# Mutations in a minibinder against UPF0215 protein ENG19_04375

The target was UPF0215 protein ENG19_04375 from a Candidatus Bathyarchaeota archaeon.

Target sequence: MIVGLGDWLNMMPNLFQDLPVVGVEDGSFQKGLTEKAILATVLFKGTWIKDVRIAKITVDGLDATEIFIKTLKGWKFKVVMLAGISFAGFNVINPFLVQEKFAKPVIVITRTKPDNKAVKNALQRHFEDWKLRWKVFEKTANFSQVSVLAGEPPLHFNVIGAGVKWASSIIRALSVCGRIPEPVRVARLIARGLS

Starting binder sequence: MKKIKTETKEYTFEFEGRELKMRLEIEKDEDGEILSIKVKVENIDSKDDIHIVILKIIIVLGRLFDDEDLTSEEIMKEAKERYKKLKKEE

Co-folded model of the target and the binder:
């Protein structure tokens, strides 16, 4: 049997098949009308869904980090995946506080390169506390890229508390239904389905 | 600290010849508003045509927000209908 490097990698067991990973997404809401939005958090082991926790966060509020940290209480996990840092509008989950609290890596994933100039302008226009919210965007402004699926745009990400190469490997290993990792993909389906 | 009431519910579904169990722990405030839901699931692999199972989770949780009890059969019916809608929107 002749096995090339690419074939060999496809035939190996998933190196992350038992890795406990947290993913989180927010639900949809009507700006100006909805007070609380869904926050759906999932615990995966590899591609297996092990647990789901649903909470509510304040649209454009400041409670997302605290509620998310409370939601993770009692779980055993090795890495957290966030879909961006903005949840329910500009309610920011601070990945540095999450990493500090649990001493576990945090990977922040975005589908497209963020327009941070537009984010800053929107924050300044609409929030008296815009500096507090902007501080987290500013600290995550330098993105790495990972190509997950040939012919598709790369994902952009930040990793806090671990190396870029390691984070890229996890993103690829967990992206089994397209270019989005399963913990984030499933969290979004749940959050949007409940909205 | 406000008093929190915790309720538990269990659902069993048949999925591809397997028995799927969901256990819910629901935290409500004094006014009956749902603060959080914890869902324990077993034996769900997300990679295949498991979207119907994810939709079961969505239907169960959605009905709990509407304060409505459903049988496993009713949940399966609604999950199939919602799955059809989600597929069309893809």
């Amino acid at each position: 049997m002749i096995v090339g490097l690419g074939d060999w990698l496809n035939m190996m067991p998933n190196l992350f098949q038992d890795l406990p990973v947290v993913g989180v997404e927010d639900g949809s809401f009507q700006k100006g009308l909805t007070e609380k939005a869904i926050l759906a958090t999932v615990l995966f082991k590899g591609t297996w869904i092990k647990d789901v926790r649903i909470a509510k966060i304040t649209v454009d509020g400041l409670d997302a980090t605290e509620i998310f940290i409370k939601t993770l209480k009692g779980w055993k996990f090795k890495v957290v995946m966030l879909a961006g840092i903005s949840f329910a509008g500009f309610n920011v989950i601070n990945p540095f506080l999450v990493q500090e609290k649990f001493a576990k890596p945090v990977i922040v994933i975005t589908r497209t390169k963020p327009d941070n100039k537009a984010v800053k302008n929107a924050l300044q226009r609409h929030f008296e506390d815009w500096k507090l919210r902007w501080k987290v965007f500013e600290k995550t402004a330098n993105f790495s890229q990972v190509s997950v699926l040939a012919g598709e745009p790369p994902l952009h990400f930040n990793v806090i508390g671990a190396g870029v190469k390691w984070a890229s490997s996890i993103i690829r290993a967990l992206s089994v239904c397209g270019r989005i990792p399963e913990p984030v993909r499933v969290a979004r389906l749940i959050a949007r389905g409940l909205s | 600290m406000k008093k929190i009431k915790t309720e538990t519910k269990e659902y069993t579904f048949e999925f591809e010849g397997r028995e799927l169990k969901m256990r819910l722990e629901i935290e409500k405030d004094e006014d009956g508003e749902i603060l959080s839901i914890k869902v324990k699931v077993e034996n769900i692999d997300s990679k295949d045509d498991i979207h119907i199972v994810i939709l079961k989770i969505i239907i169960v949780l959605g009905r709990l927000f509407d304060d409505e009890d459903l049988t496993s059969e009713e949940i399966m019916k609604e999950a199939k209908e919602r799955y059809k809608k989600l597929k069309k929107e893809e």

All structures and effects reported here were predicted by a model and, though plausible, have not been verified experimentally.

## 1. Positions 38, 40, 54 and 82

The starting binder served as the template, the best design so far. The first mutant changed K to R at positions 38 and 40, I to F at 54 and R to L at 82. Strand residue K38 had lain against target R53, while K40 made little contact. Helical I54 had rested on target L189 and I190, and R82 had hydrogen-bonded to the target's G193 backbone.

The mutant scored below the template and could not be placed reliably, leaving the cause unresolved.

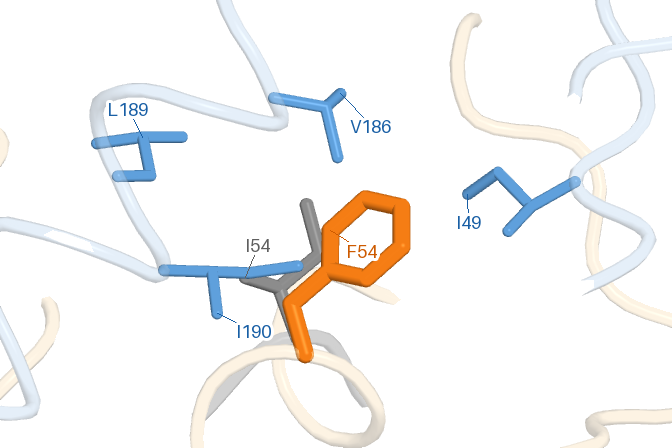
I to F at position 54, with the old side chain gray, the new one orange and target I49, V186, L189 and I190 blue. In every panel, a dashed line is a polar contact in that particular model; some don't hold up in repeat predictions, and the text doesn't count them.

## 2. Position 40

K to L at position 40 replaced a strand residue that only grazed target K50 and D51.

This was predicted to weaken binding. No dependable complex emerged, and the lysine's slight contacts did not explain the loss.

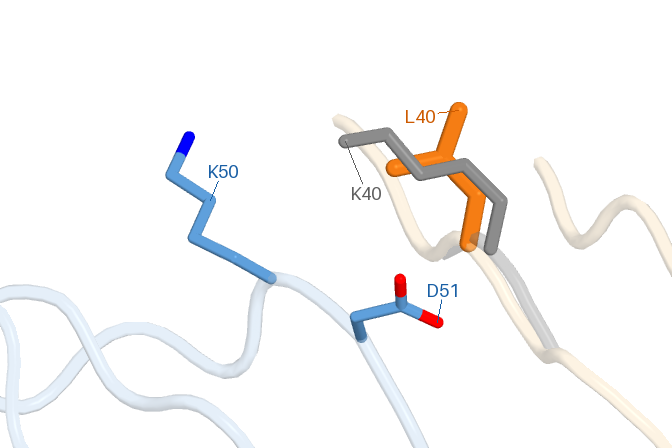
K to L at position 40, near target K50 and D51.

## 3. Positions 36, 40, 46 and 54

This mutant combined S to A at position 36, K to R at 40, S to T at 46 and I to Q at 54. S36 and K40 were peripheral, but loop residue S46 had hydrogen-bonded to target T47, E182 and R185, and binder I54 had covered target L189 and I190.

It underperformed in silico, with an uncertain placement. Glutamine may have suited that nonpolar patch poorly.

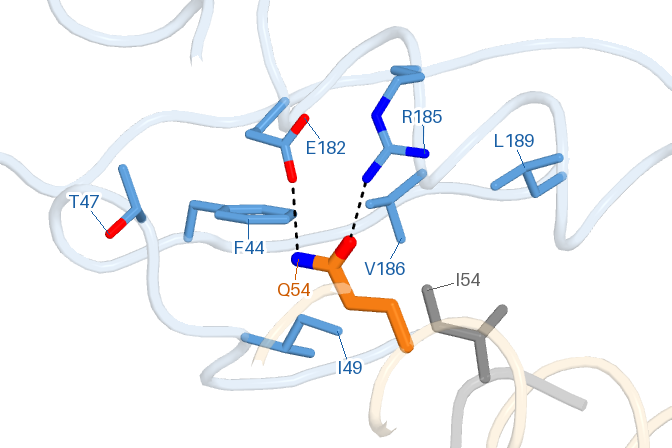
I to Q at position 54, with target residues including I49, V186 and L189.

## 4. Position 37

I to N at position 37 altered a strand residue that met target I54 through both a backbone hydrogen bond and side-chain packing.

The mutation was predicted to be strongly deleterious, and no clear binding mode remained. Asparagine is polar and a poor strand former, so it probably undermined this pairing.

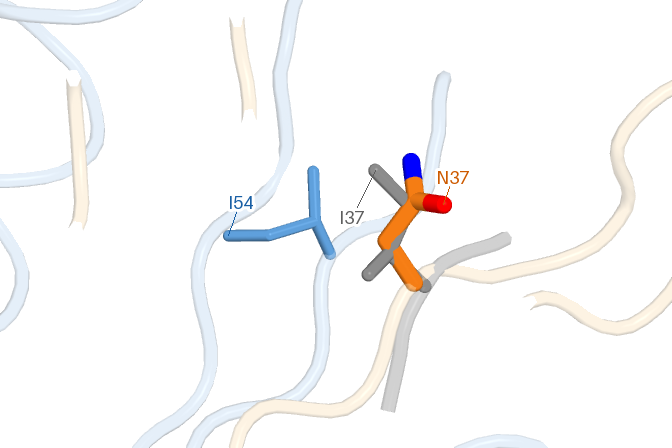
I to N at position 37, beside target I54.

## 5. Positions 38, 43, 47 and 82

The mutations were K to W at position 38, N to I at 43, K to L at 47 and R to M at 82. K38 had touched target R53, and R82 target G193. In the loop, N43 had skimmed target W48, and K47 target C177 and E182.

Binding was predicted to diminish, and the complex was poorly defined. Removing the like charge beside R53 was not enough to help this combination.

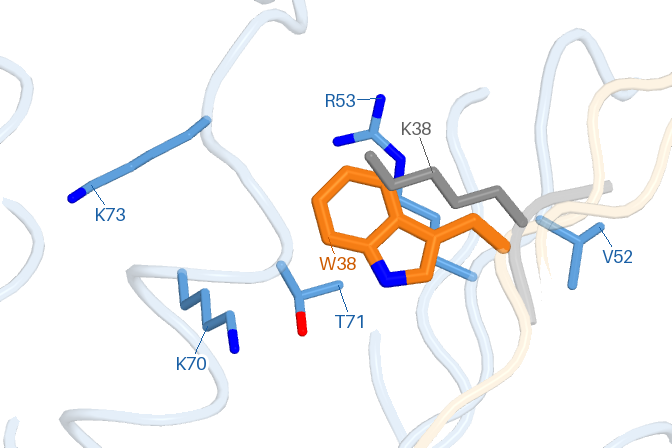
K to W at position 38, with target V52, R53, K70, T71 and K73.

## 6. Positions 41, 47 and 58

This mutant carried V to W at position 41, K to L at 47 and I to S at 58. Strand residue V41 had lain on target I49 and K50, and helical I58 on target G193, while K47 was marginal.

It scored below the template and lacked a reliable placement. Tryptophan may have crowded the strand, or serine may have removed useful nonpolar surface.

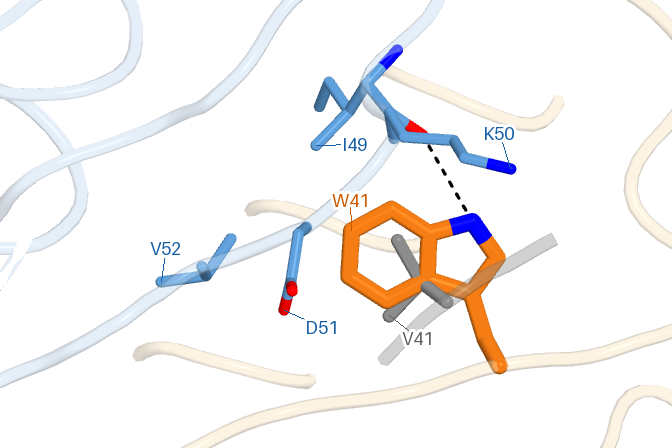
V to W at position 41, facing target I49 to V52.

## 7. Positions 34, 44 and 58

I to K at positions 34 and 44 accompanied I to M at 58. I34 had brushed target K56, loop residue I44 had packed against and backbone-bonded to target I49, and I58 had met target G193.

The set was predicted to weaken binding, and the geometry was uncertain. The added lysines were possibly unwelcome near the target's K50 and K56.

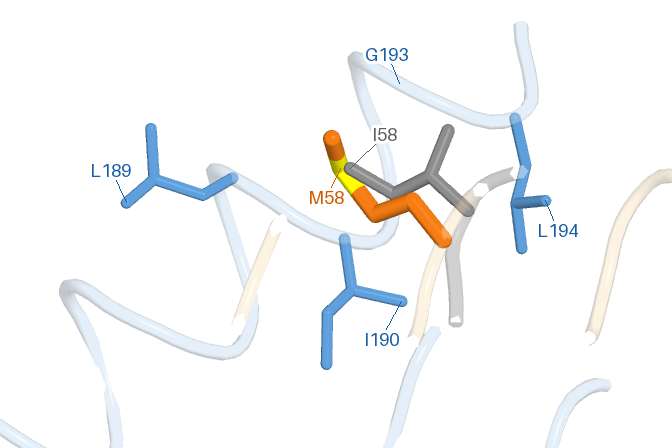
I to M at position 58, near target L189, I190, G193 and L194.

## 8. Positions 37, 43 and 61

The changes were I to K at position 37, N to M at 43 and L to Q at 61. I37 and helical L61 had both contacted target I54, with L61 also reaching target L194. N43 was peripheral.

The mutant fell far below the template, with no credible docking. Polar replacements for two hydrophobic contacts were the likely cause, consistent with mutant 4.

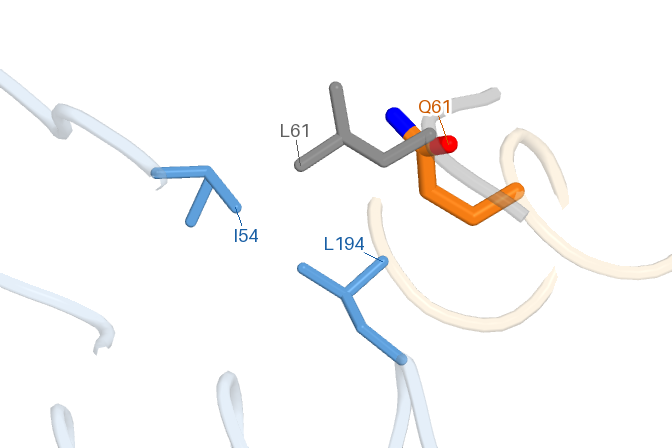
L to Q at position 61, beside target I54 and L194.

## 9. Positions 44, 51, 58 and 61

This mutant joined I to G at position 44, H to Y at 51, I to T at 58 and L to K at 61. I44 had engaged target I49, I58 target G193, and L61 target I54 and L194. H51 had no lasting contact.

Binding was predicted to weaken sharply, and the binder's position was unresolved. Burying lysine against hydrophobic residues was a plausible, though not isolated, cause.

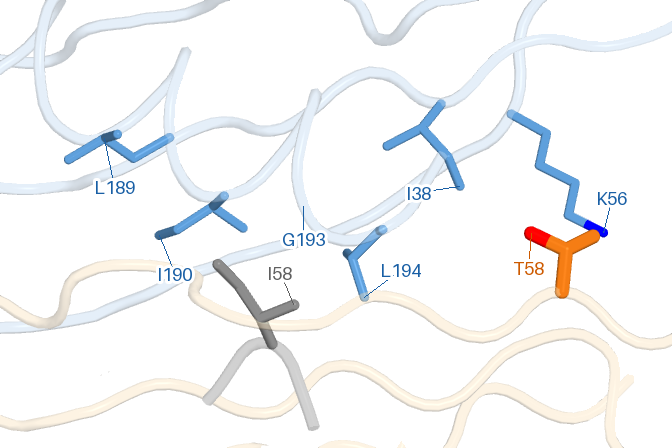
I to T at position 58, overlaid on the earlier pose, with target residues including I190, G193 and L194.

## 10. Positions 36, 44 and 58

S to E at position 36 came with I to G at 44 and I to V at 58. S36 had lightly touched target I54 and A55, while I44 had lain on target I49 and I58 on target G193.

The combination was predicted to boost binding greatly and became the template. G44 kept the backbone bond to target I49, E36 grazed target R53 and T71, and V58 had no persistent contact. Binder D45 lost its hydrogen bond to target T47. The contacts did not explain the gain, although glycine may have relaxed the loop and glutamate may have complemented R53. Glycine had not sufficed in mutant 9.

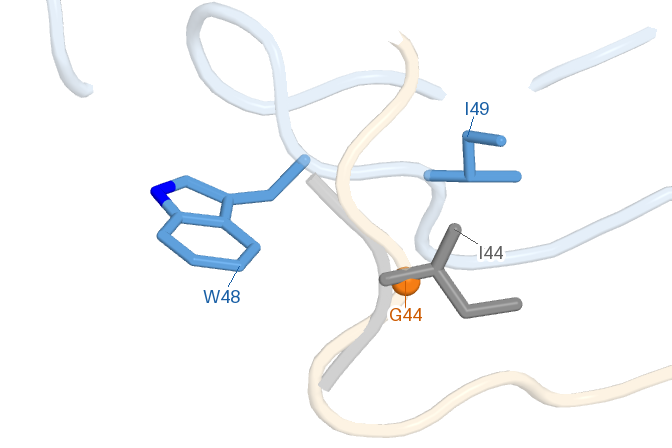
I to G at position 44, beside target W48 and I49.

## 11. Positions 35, 41, 44 and 45

The mutations were L to N at position 35, V to F at 41, G to V at 44 and D to R at 45. L35 had skimmed target I54, V41 and G44 had backbone-bonded to target K50 and I49 respectively, and D45 had rested on target W48.

The mutant underperformed badly in silico. Both backbone bonds survived, F41 reached target V52 and R45 stayed on W48, but binder I37 lost its packing on target I54. Bulkier residues may have strained the strand and loop, despite added helix contacts.

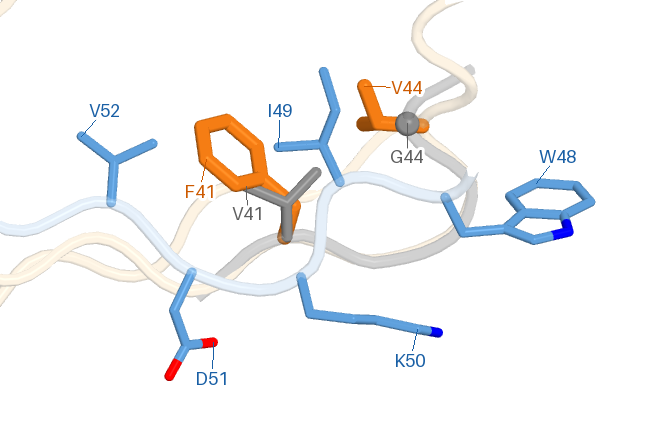
V to F at position 41 and G to V at 44, along target W48 to V52.

## 12. Position 46

S to P at position 46 removed the loop's hydroxyl group at a residue bonded to target T47, E182 and R185.

The mutation was predicted to be neutral and was not retained. P46 only brushed target W48, while binder D48 and V53 replaced D45 against it. The serine's bonds were apparently dispensable, or offset by this rearrangement.

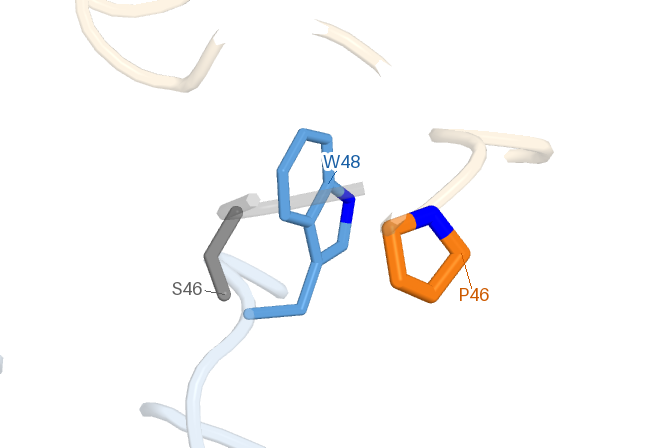
S to P at position 46, near target W48, with the old binder overlaid on the new pose.

## 13. Position 45

D to N at position 45 neutralized a loop residue lying on target W48.

This was predicted to strengthen binding and was carried forward. N45 kept that contact and hydrogen-bonded to target T47, while binder E36 gained a bond to target T71. A neutral amide probably cost less to shield from water beside the aromatic ring.

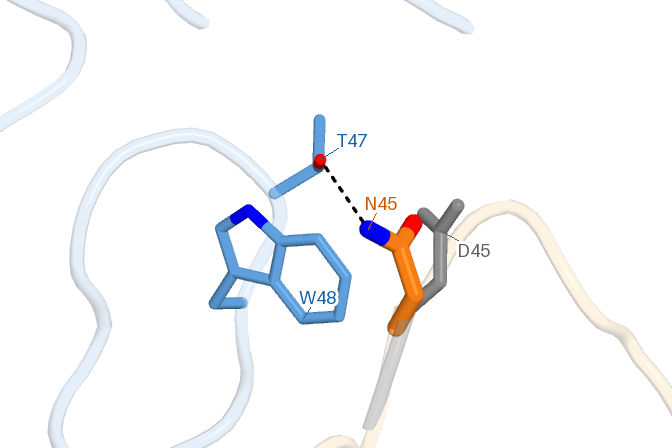
D to N at position 45, with target T47 and W48.

## 14. Positions 53, 60, 75 and 76

The binder's helices received V to I at positions 53 and 60, I to V at 75 and M to Q at 76. Only V60 had touched the target, faintly, at L194.

The set was predicted to be beneficial and gave the next template. Among the new residues only I53 reached the target, grazing I49. The binder shifted, so that V39, V41 and I50 gained packing on target V52, K50 and I49 respectively, while I37 lost its packing and E36 its bond. The benefit was probably indirect, through repacked helices.

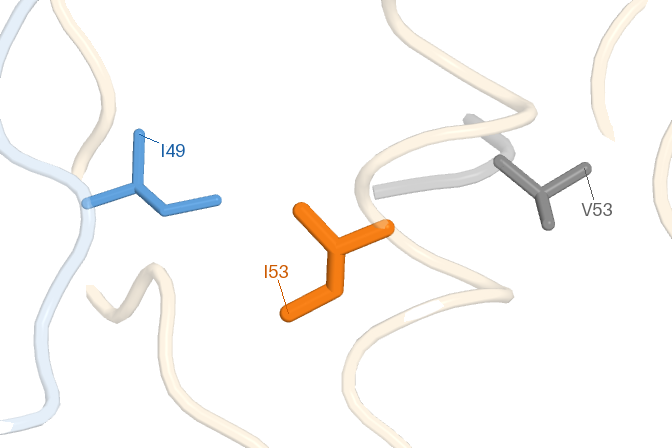
V to I at position 53, near target I49, with the old binder overlaid on the new pose.

## 15. Positions 44, 50, 53 and 62

This mutant combined G to L at position 44, I to Q at 50, I to W at 53 and G to I at 62. G44 had backbone-bonded to target I49, which helical I50 covered and I53 grazed. G62 had skimmed target L194.

It scored far below the template. Q50 bonded to the backbone of target T47 and I49, I62 met target G193 and L194, and W53 made no lasting contact. L44 lay on target W48 without the backbone bond, and binder N45, H51 and I54 lost contacts with target W48, R185 and L189 respectively. The new interactions apparently could not repay these losses.

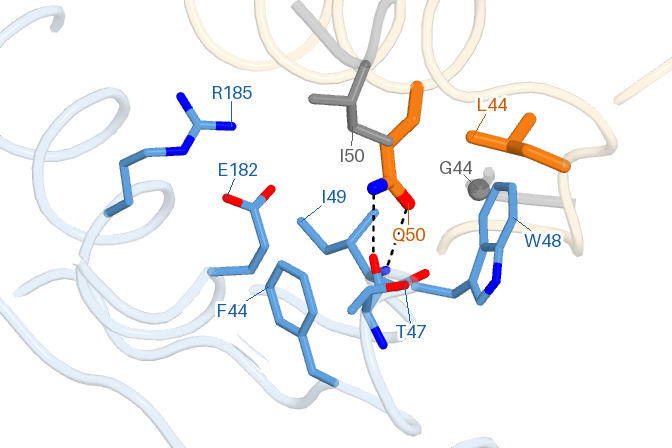
I to Q at position 50 and G to L at 44, with target residues including T47, W48 and I49.

## What the predictions favored

Mutant 14, which inherited the mutations of mutants 10 and 13, was the best design. It scored far above the starting binder and had a confidently modelled interface.

Final binder sequence: MKKIKTETKEYTFEFEGRELKMRLEIEKDEDGEILEIKVKVENGNSKDDIHIIILKIVIILGRLFDDEDLTSEEVQKEAKERYKKLKKEE

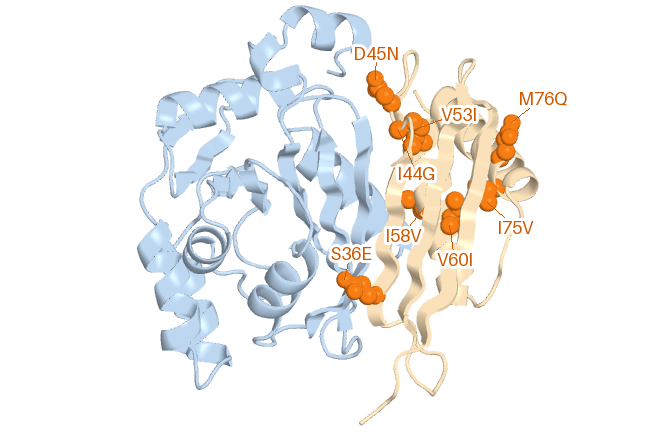
The final complex, with the target pale blue, the binder pale orange and side chains that differ from the start as orange spheres.

The predictions favored a binder strand paired with the target's strand, with I37, V39, V41 and G44 backbone-bonded to target I54, V52, K50 and I49 respectively. Branched nonpolar side chains suited the strand positions, and neutral asparagine at 45 suited target W48. Glycine at 44 and valine at 58 were favored only as part of a combination.

The helix supplied a hydrophobic face. Binder I50, I54, I57 and V58 covered target I49, V186, L189, I190 and G193, while L61 and F65 lay around target I54, reaching L194 and I38 respectively. Binder H51 added a hydrogen bond to target R185.

The clearest things to avoid were a polar residue at 37 and leucine at 40. Polar residues at 54 or 61, aromatics at 41 and larger replacements for G44 were also disfavored, although each was tested only alongside other mutations.